How can one small protein satisfy a surface that is oily in some places and charged in others? The target here, NrfJ from an unclassified member of the Comamonadaceae, offers aromatic rings and a methionine on its strands, with acidic and basic side chains close by. Our binder is a nanobody. Every structure and every verdict on binding that follows is computed, not measured.

Target sequence: MKFFNKLLQSLALAVAVLPAAYAGEGQVVSVIDTAGYTYVEVDQQGSKIWLASEPVKVSPGQQISFEEFSLMTHFRSESLQRTFPVMRFVSAVKVVSEKPN

Starting nanobody: EVQLQASGGGLVQAGGSLRLSCAASGSFTGFIYVAWYRQSPGKERELVAKSYGGRTEYADSVKGRFTISNDAAKNTVDLQMNSLKPEDTAVYYCNALLVVGRGGLNTLKSVWGQGTQVTVSS

Co-folded model of the target and the binder:
């Protein structure tokens, strides 16, 4: 009883460990700049995904590389007042080349 | 409710070291970034160190002397401060951008810890 009650009283959840970064590439389809983040829609072989990055300058048509470090489902951006079914948080966004170069 | 608590401040001689710790508590699913800021009297709060996606960034005035790190087992983010100078005297604040679940959605919440005073005497 004591140990079970102590476990119930420990309300802090373990902090999720960030997964290893995954290298990714895609062609920029759209960009939404905000004060804190740049949201980038990219096309990966016909599949479109959304990325959230620290502020970065990218434009539609550019090929970019990035490192995904977190994936969130049902992500609500209060700054955009928009819910994304999936949002990938990325770092190291770099323009590699414009397609088809 | 998510809270941050900064600790580890104190008085130290120039050239000395301190380790600040920022402990997170409450219900959240992850960190997007963690950062340390400082504020001297009469000045604006400035970024000292940030960790975003495992990448670190430091103010020029502290590069090579300060190291941000995290301890997932303790739910802390630490700032190791070496070779302290009188100019490092300030109140230090930790900040985190956390993922918080609410109503079936994941949202971002920026949370600040209480300040901890660092005083470096010459």
């Amino acid at each position: 009883m004591k140990f079970f009650n102590k476990l119930l009283q420990s309300l802090a959840l373990a902090v999720a460990v960030l997964p290893a970064a995954y290298a990714g590439e895609g062609q920029v389809v759209s960009v939404i700049d905000t004060a804190g983040y740049t949201y980038v829609e990219v096309d990966q072989q016909g599949s479109k995904i959304w990325l959230a990055s620290e502020p970065v300058k990218v434009s539609p048509g550019q090929q970019i590389s990035f490192e995904e470090f977190s994936l969130m489902t049902h992500f609500r951006s209060e700054s955009l007042q928009r819910t994304f079914p999936v949002m990938r948080f990325v770092s190291a966004v770099k323009v590699v080349s414009e397609k088809p170069n | 409710e998510v809270q941050l608590q900064a600790s580890g401040g104190g008085l130290v001689q120039a050239g000395g070291s301190l380790r600040l710790s920022c402990a997170a508590s409450g219900s959240f699913t992850g960190f997007i970034y963690v950062a340390w800021y400082r504020q001297s009297p009469g000045k604006e709060r400035e970024l000292v160190a940030k960790s975003y996606g495992g990448r670190t960034e430091y103010a020029d005035s502290v590069k090579g002397r300060f190291t941000i790190s995290n301890d997932a087992a303790k739910n802390t983010v630490d700032l190791q401060m070496n070779s302290l100078k009188p100019e490092d005297t300030a109140v230090y604040y930790c900040n985190a951008l956390l993922v918080v679940g609410r109503g079936g959605l994941n949202t971002l919440k920026s949370v600040w810890g209480q300040g901890t005073q660092v005083t470096v005497s010459s």

Numbering runs sequentially along each chain, without an antibody scheme. Edits are always in the nanobody, and each design is built from and compared with the reference, the best so far. We begin with the starting nanobody, which engages the target through all three CDR loops.

Problem. What happens with Tyr33Arg/Thr107Arg, in CDR1 and CDR3?

Solution. The modelled interaction gets stronger, and this becomes the reference. As the pose shifts, Arg33 forms a salt bridge with target Glu54, where tyrosine had no steady partner. Arg107 keeps threonine's contact with target Arg76 and adds a salt bridge to Glu78. The new charge pairs plausibly outweigh repulsion from Arg76, though we cannot divide the credit.

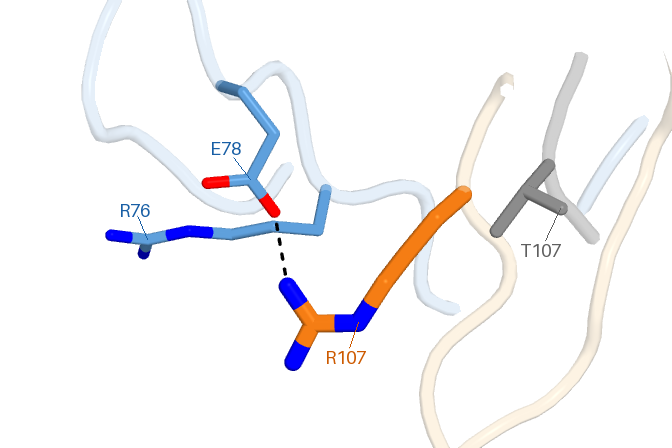
Thr107Arg beside target Arg76 and Glu78, with the old side chain gray, the new one orange and target residues blue. In every panel, a dashed line is a polar contact in that particular model; the discussion ignores those that don't recur across predictions.

Problem. How does Gly53Ser/Val99Ile/Asn106Asp fare, with one edit in CDR2 and two in CDR3?

Solution. The modelled interaction is much weaker, and no reliable pose emerges. In the reference, Gly53 grazes target Phe69 and Ser91, Val99 rests against Met72, and Asn106 hydrogen-bonds to the target backbone at Thr73, His74 and Arg76. Without a pose, we cannot say which contact fails.

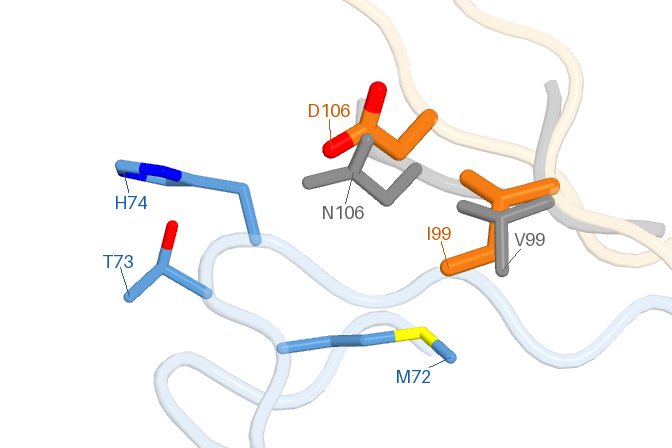
Asn106Asp and Val99Ile, laid onto the earlier pose, near target Met72, Thr73 and His74.

Problem. Suppose Asn106Asp comes with two CDR1 edits, as Gly26Ile/Phe28Ile/Asn106Asp?

Solution. Again the predicted interaction weakens greatly, with no trustworthy pose. Neither Gly26 nor Phe28 had a steady target contact, so suspicion falls on the shared edit. Asparagine's amide can donate a hydrogen bond to a backbone carbonyl, which aspartate's carboxylate cannot.

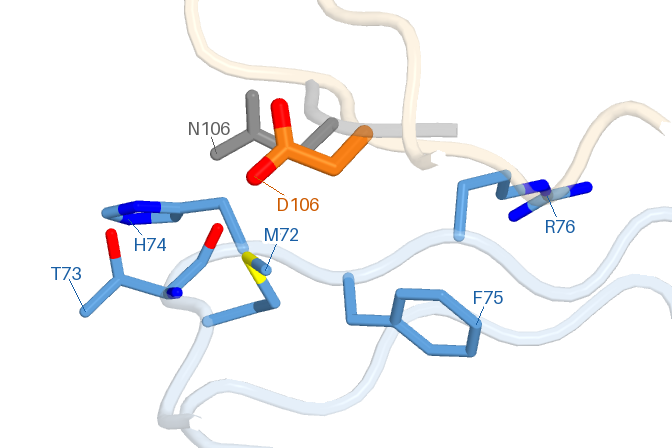
Asn106Asp beside the target stretch from Met72 to Arg76.

Problem. What of Thr29Leu/Tyr52Ile/Val99Ala, one edit in each CDR?

Solution. The modelled interaction is about the same, so the reference stays. Ile52 keeps target Glu54 and Phe69 but loses tyrosine's contacts with Tyr37 and Ser91 and its hydrogen bond to the Val90 backbone. In a shifted pose, Ala99 still meets target Met72, and both it and the previously idle position 29 reach Val15. Gains may offset losses.

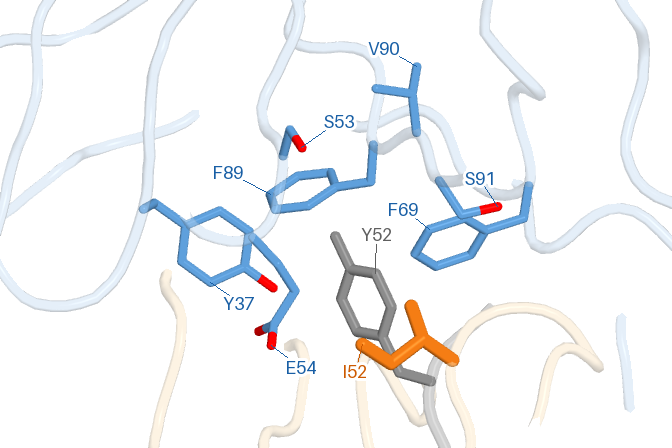
Tyr52Ile among target Tyr37, Glu54, Phe69, Val90 and Ser91.

Problem. Where does Thr29Phe/Leu97Met/Arg107Asn take us?

Solution. To a much weaker modelled interaction. The pose moves, but position 29 remains without a partner, and Met97 lies against target Tyr37 as leucine did. Asn107 still touches target Arg76 yet gives up the Glu78 salt bridge, the likeliest cost even though the like-charge repulsion also disappears.

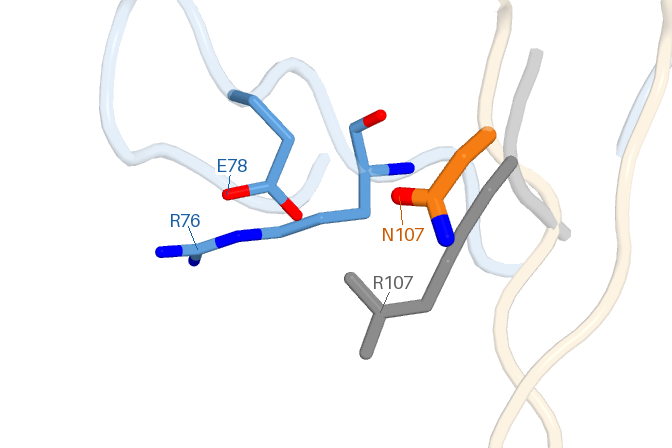
Arg107Asn beside target Arg76 and Glu78.

Problem. What follows from the aliphatic edits Thr29Leu/Leu97Val/Val100Ile?

Solution. The modelled interaction strengthens, giving a new reference. Leu29 gains a nonpolar contact with target Val15, the shorter Val97 only brushes Tyr37, and position 100 stays out of contact. With the pose shifted, the binder's Asn106 picks up target Leu13, Met72 and the Ala14 backbone. The benefit may lie in this resettling.

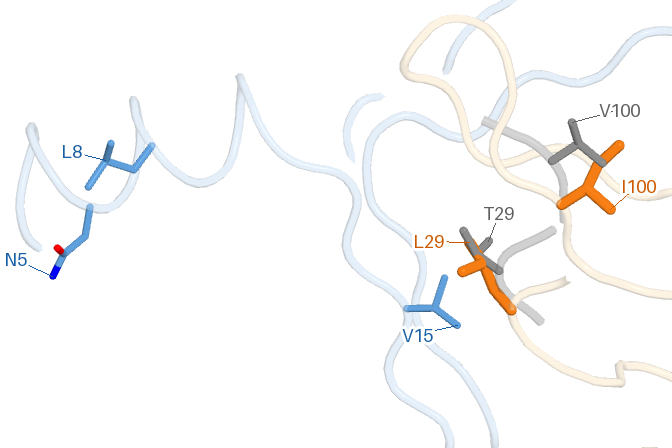
Thr29Leu and Val100Ile with target Asn5, Leu8 and Val15.

Problem. What does Val34Thr/Tyr52Ile/Thr56Lys do, across CDR1 and CDR2?

Solution. It leaves the modelled interaction essentially unchanged, and is not kept. Positions 34 and 56 have no steady target contact before or after. Ile52 holds target Glu54 and Phe69 while losing Ser91 and the Val90 hydrogen bond, suggesting that this bond is dispensable.

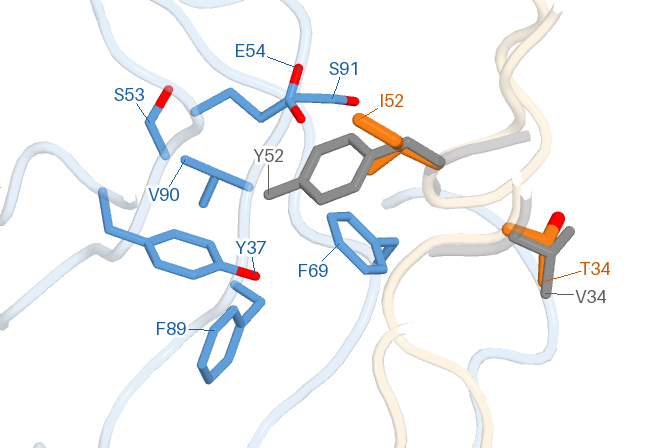
Tyr52Ile and Val34Thr, with target Glu54, Phe69, Val90 and Ser91.

Problem. How does the interface take Ile32Phe/Arg55Met?

Solution. The modelled interaction becomes far weaker. In CDR1, Phe32 keeps target Phe69 and Phe89 but trades Met72 for Tyr37. In CDR2, uncharged Met55 loses the salt bridge to target Glu67, and the binder's Asn106 also lets go of Leu13 and Ala14. Altered shape, lost charge or both could be responsible.

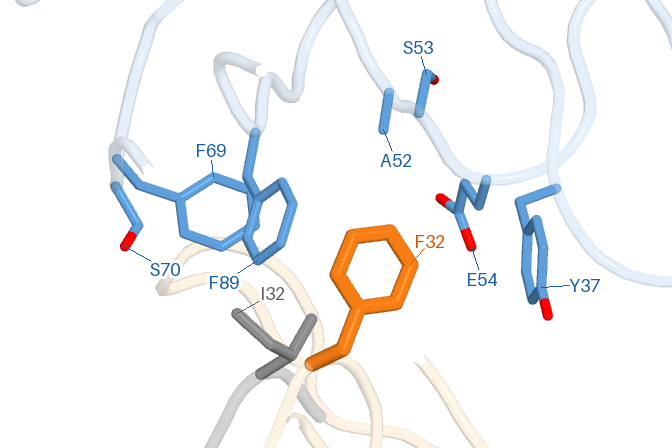
Ile32Phe among target Tyr37, Phe69 and Phe89.

Problem. And Val34Thr/Tyr52Ile, with Thr56 left alone?

Solution. The predicted interaction holds about level, and the reference stands. Thr34 makes no steady contact, and Ile52 again keeps target Glu54 and Phe69. The binder's Arg55 gains target Ala92 while its Asn106 loses Leu13. Comparison with the version carrying Thr56Lys shows that lysine there matters little.

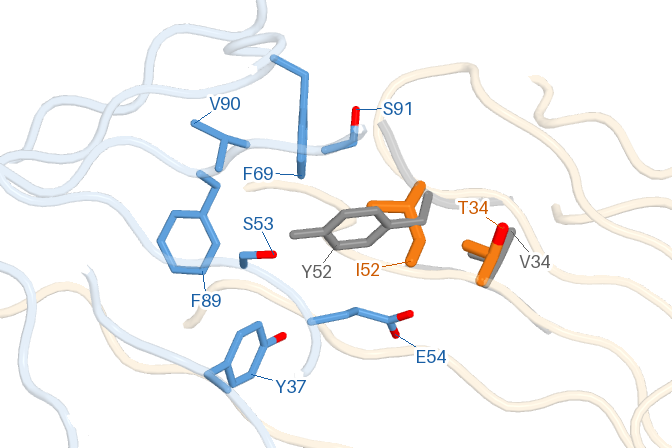
Tyr52Ile and Val34Thr near target Tyr37, Glu54, Phe69 and Ser91.

Problem. What comes of Lys50Met/Tyr52His/Arg102Lys?

Solution. A weaker modelled interaction. Met50 touches target Glu54 but cannot replace lysine's salt bridge. His52 hydrogen-bonds to target Tyr37 and Glu54 and keeps Phe69, losing Val90 and Ser91, while Lys102 drops a faint contact with Glu78. The new hydrogen bonds apparently do not repay the losses.

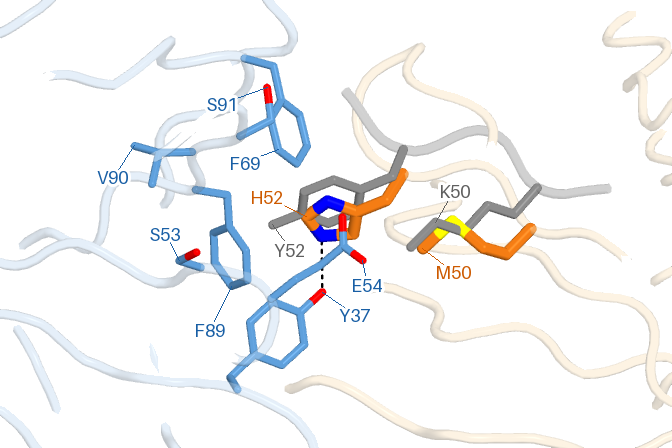
Tyr52His and Lys50Met near target Tyr37, Glu54 and Phe69.

Problem. What should we expect from Leu29Ser/Ile32Leu/Asn106Asp?

Solution. The modelled interaction weakens sharply. Ser29 loses target Val15, and Leu32 keeps both phenylalanines but loses Met72. Asp106 retains the backbone-to-backbone bonds with target His74 and Arg76, while the bonds to Thr73 and Ala14 and the contacts with Leu13 and Met72 vanish. That fits a role for asparagine's amide, though other edits again accompany its removal.

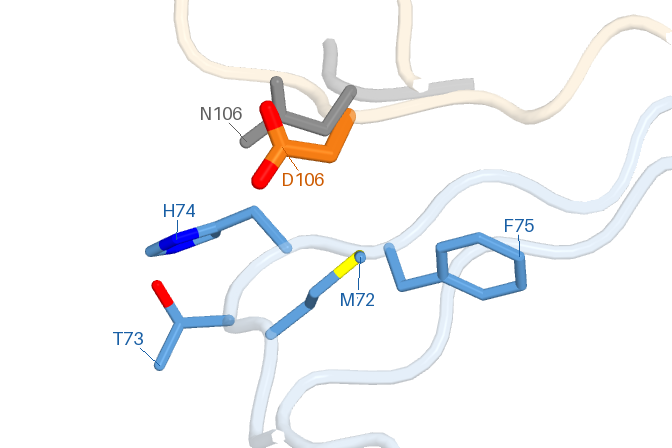
Asn106Asp, with the old binder laid onto the new pose, beside target Met72 to Phe75.

Problem. How about Ile32Thr/Val97Ile/Leu105Met?

Solution. Here the modelled interaction is much weaker. Thr32 hydrogen-bonds to target Tyr37 and keeps Phe89, but abandons Phe69 and Met72. Ile97, like valine, skims Tyr37, and Met105 exchanges target His74 for Thr83 while keeping Arg76. The pose shifts, costing the binder's Asn106 contacts too. A small polar residue at 32 probably covers this oily patch poorly.

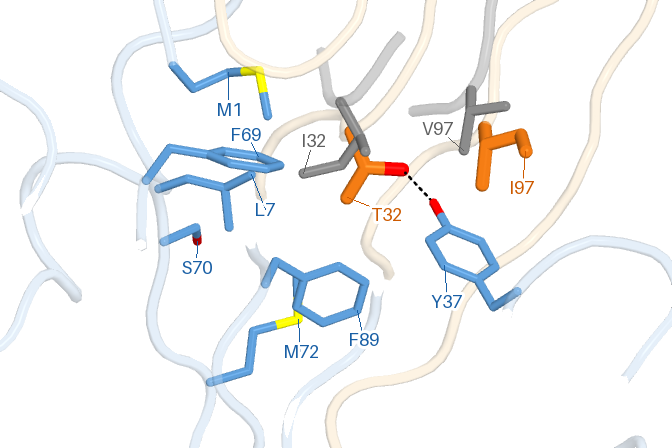
Ile32Thr and Val97Ile with target Tyr37, Phe69, Met72 and Phe89.

Problem. What is the effect of Phe31Gln/Tyr52Ile/Gly101Arg?

Solution. The modelled interaction gets stronger, and the design becomes the reference. Gln31 just reaches target Phe69, which phenylalanine did not, while Arg101 loses glycine's light contact with Leu13. Ile52 gives up the Val90 hydrogen bond but keeps Glu54, Phe69 and Ser91. In the shifted pose, the binder's Arg55 gains target Ser91 and its Asn106 releases Leu13 and Ala14. These contacts do not clearly explain the gain.

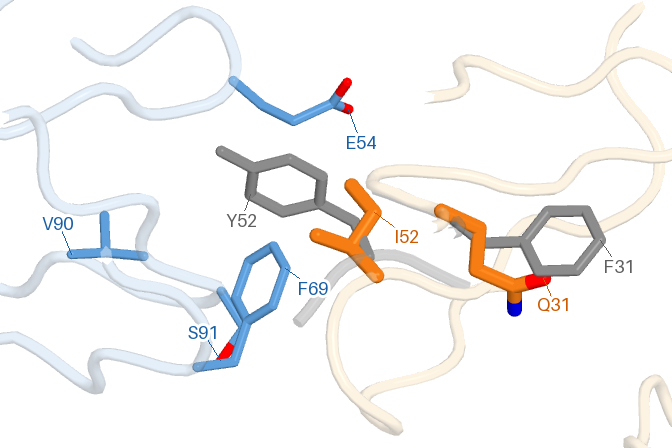
Tyr52Ile and Phe31Gln, with the old binder laid onto the new pose, near target Glu54, Phe69, Val90 and Ser91.

Problem. What happens under Ile32Arg/Leu105Ala?

Solution. The predicted interaction weakens a great deal. Arg32 hydrogen-bonds to target Ser70 and still touches Phe89, but leaves Phe69 and Met72. Ala105 hardly reaches target His74 and Arg76, where leucine fitted closely. The pose moves, and the binder's Ile52 and Arg55 lose Ser91. Lost nonpolar packing in both loops is a reasonable explanation.

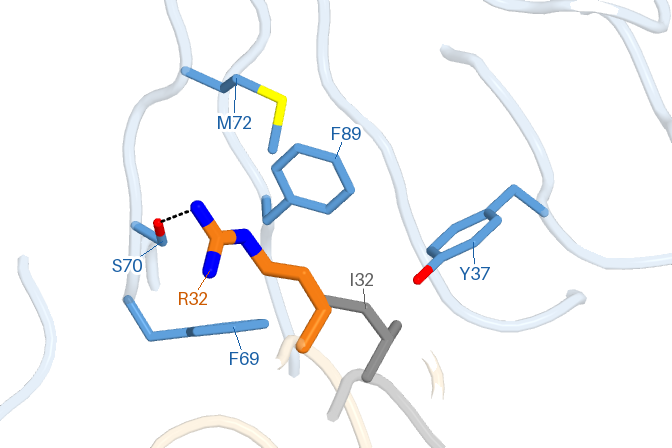
Ile32Arg among target Phe69, Ser70, Met72 and Phe89.

Problem. How does Val97Leu/Arg107Tyr behave, with both edits in CDR3?

Solution. Its modelled interaction is weaker. Leu97 restores fuller contact with target Tyr37, but the binder's Leu108 loses that ring as the pose shifts. Tyr107 lies against target Arg76 and Glu78 without a salt bridge, suggesting that touching Glu78 is no substitute for pairing with its charge.

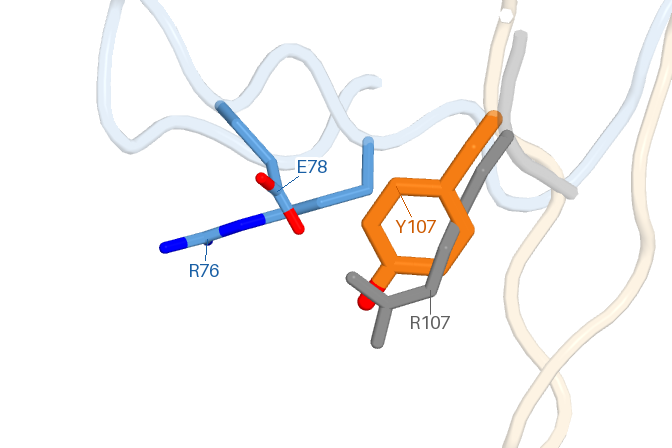
Arg107Tyr beside target Arg76 and Glu78.

Problem. What does Arg55Gln/Gly104Ile/Arg107Gly give?

Solution. A far weaker modelled interaction, in a shifted pose. Gln55 reduces the salt bridge with target Glu67 to a hydrogen bond and loses Ala92. Ile104 grazes target His74 just as glycine did. Gly107 loses Glu78 and only skims Phe75 and Arg76. Removing both charge pairs probably explains much of the drop.

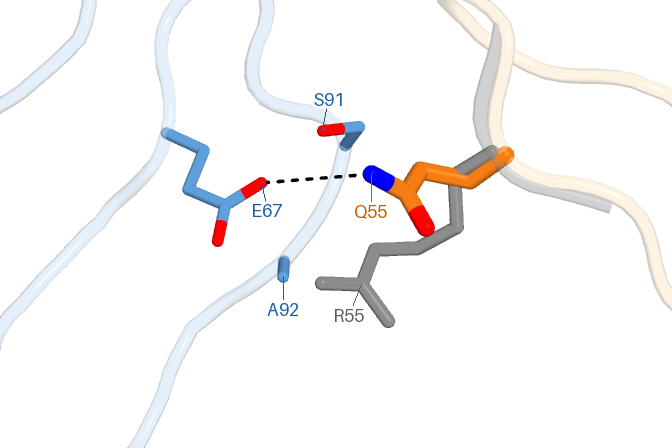
Arg55Gln with target Glu67, Ser91 and Ala92.

Problem. Where does Leu29Lys/Ile52Ala/Arg107Tyr land?

Solution. The modelled interaction gets weaker. Leu29 has no steady partner in this reference, and lysine only brushes target Ala14. As the pose moves, Ala52 loses target Ser91 and scarcely reaches Glu54 and Phe69, while Tyr107 again forfeits the Glu78 salt bridge. Since the other Arg107Tyr design also weakens, we cannot assign a cost to alanine.

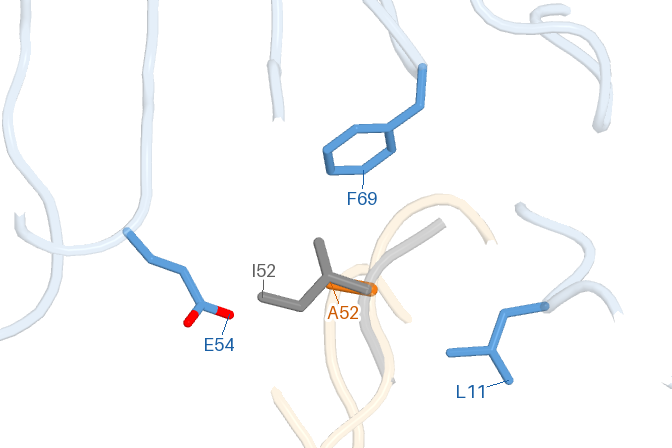
Ile52Ala, with the old binder laid onto the new pose, near target Leu11, Glu54 and Phe69.

Problem. What results from Lys50Phe/Ile52Val/Leu105Ala?

Solution. The predicted interaction weakens. Phe50 loses the salt bridge to target Glu54 and finds no replacement in the shifted pose. Val52 keeps Glu54 and Phe69 but drops Ser91, and Ala105 retains little contact with target His74 and Arg76. Each edit removes something, so the cost may be shared.

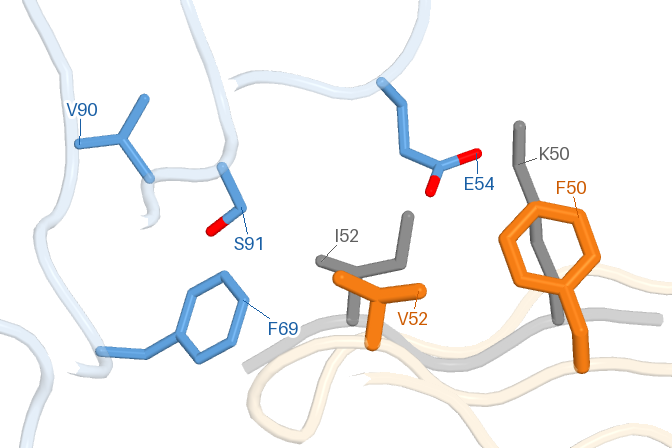
Ile52Val and Lys50Phe near target Glu54, Phe69, Val90 and Ser91.

Problem. What do we get from Gly26Ala/Val97Trp/Arg107His?

Solution. The modelled interaction comes out weaker. Position 26 stays out of contact, while bulky Trp97 presses against target Tyr37 and Glu54 in a shifted pose. His107 touches target Arg76 and Glu78 but, being mostly neutral, forms no salt bridge. The added packing seemingly cannot compensate.

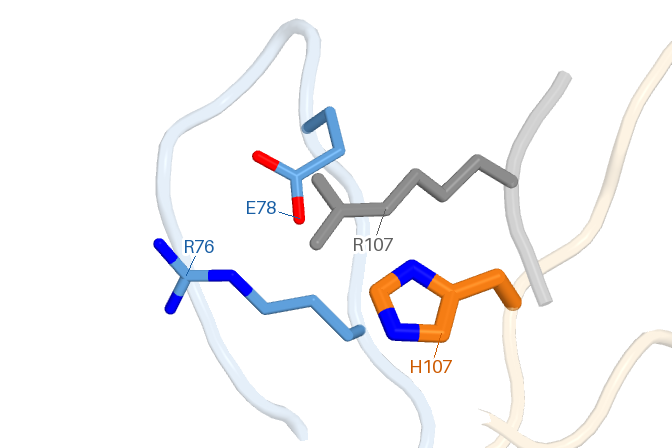
Arg107His beside target Arg76 and Glu78.

The best design overall carries Thr29Leu/Phe31Gln/Tyr33Arg/Tyr52Ile/Leu97Val/Val100Ile/Gly101Arg/Thr107Arg. Its interface is confidently predicted, and its modelled interaction is much stronger than at the start.

Final nanobody: EVQLQASGGGLVQAGGSLRLSCAASGSFLGQIRVAWYRQSPGKERELVAKSIGGRTEYADSVKGRFTISNDAAKNTVDLQMNSLKPEDTAVYYCNAVLVIRRGGLNRLKSVWGQGTQVTVSS

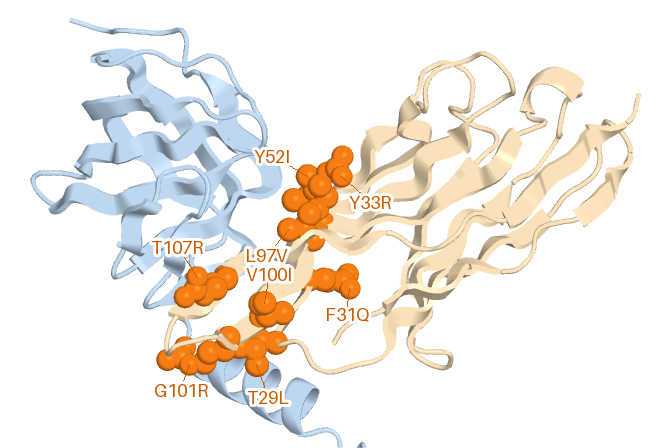
The final complex, target pale blue and binder pale orange, with side chains that differ from the start as orange spheres.

So what does this target want? Since edits always come in groups, the answer is an inference. The predictions favor positive side chains facing its glutamates: the binder's Arg33 and Lys50 at Glu54, Arg55 at Glu67, and Arg107 at Glu78, even with target Arg76 nearby.

They also favor nonpolar side chains of the right shape: the binder's Ile32 against target Phe69, Met72 and Phe89, Val99 against Met72, Leu105 against His74 and Arg76, and Leu108 against Tyr37, Phe75 and Phe89. Binder position 52 accepts tyrosine or isoleucine over target Glu54 and Phe69, and Asn106 ties CDR3 to the target backbone at Thr73, His74 and Arg76.

The predictions argue against aspartate at binder position 106, neutral residues at 50, 55 or 107, and replacing Ile32 or Leu105, since every design making such a change to its reference has a weaker modelled interaction.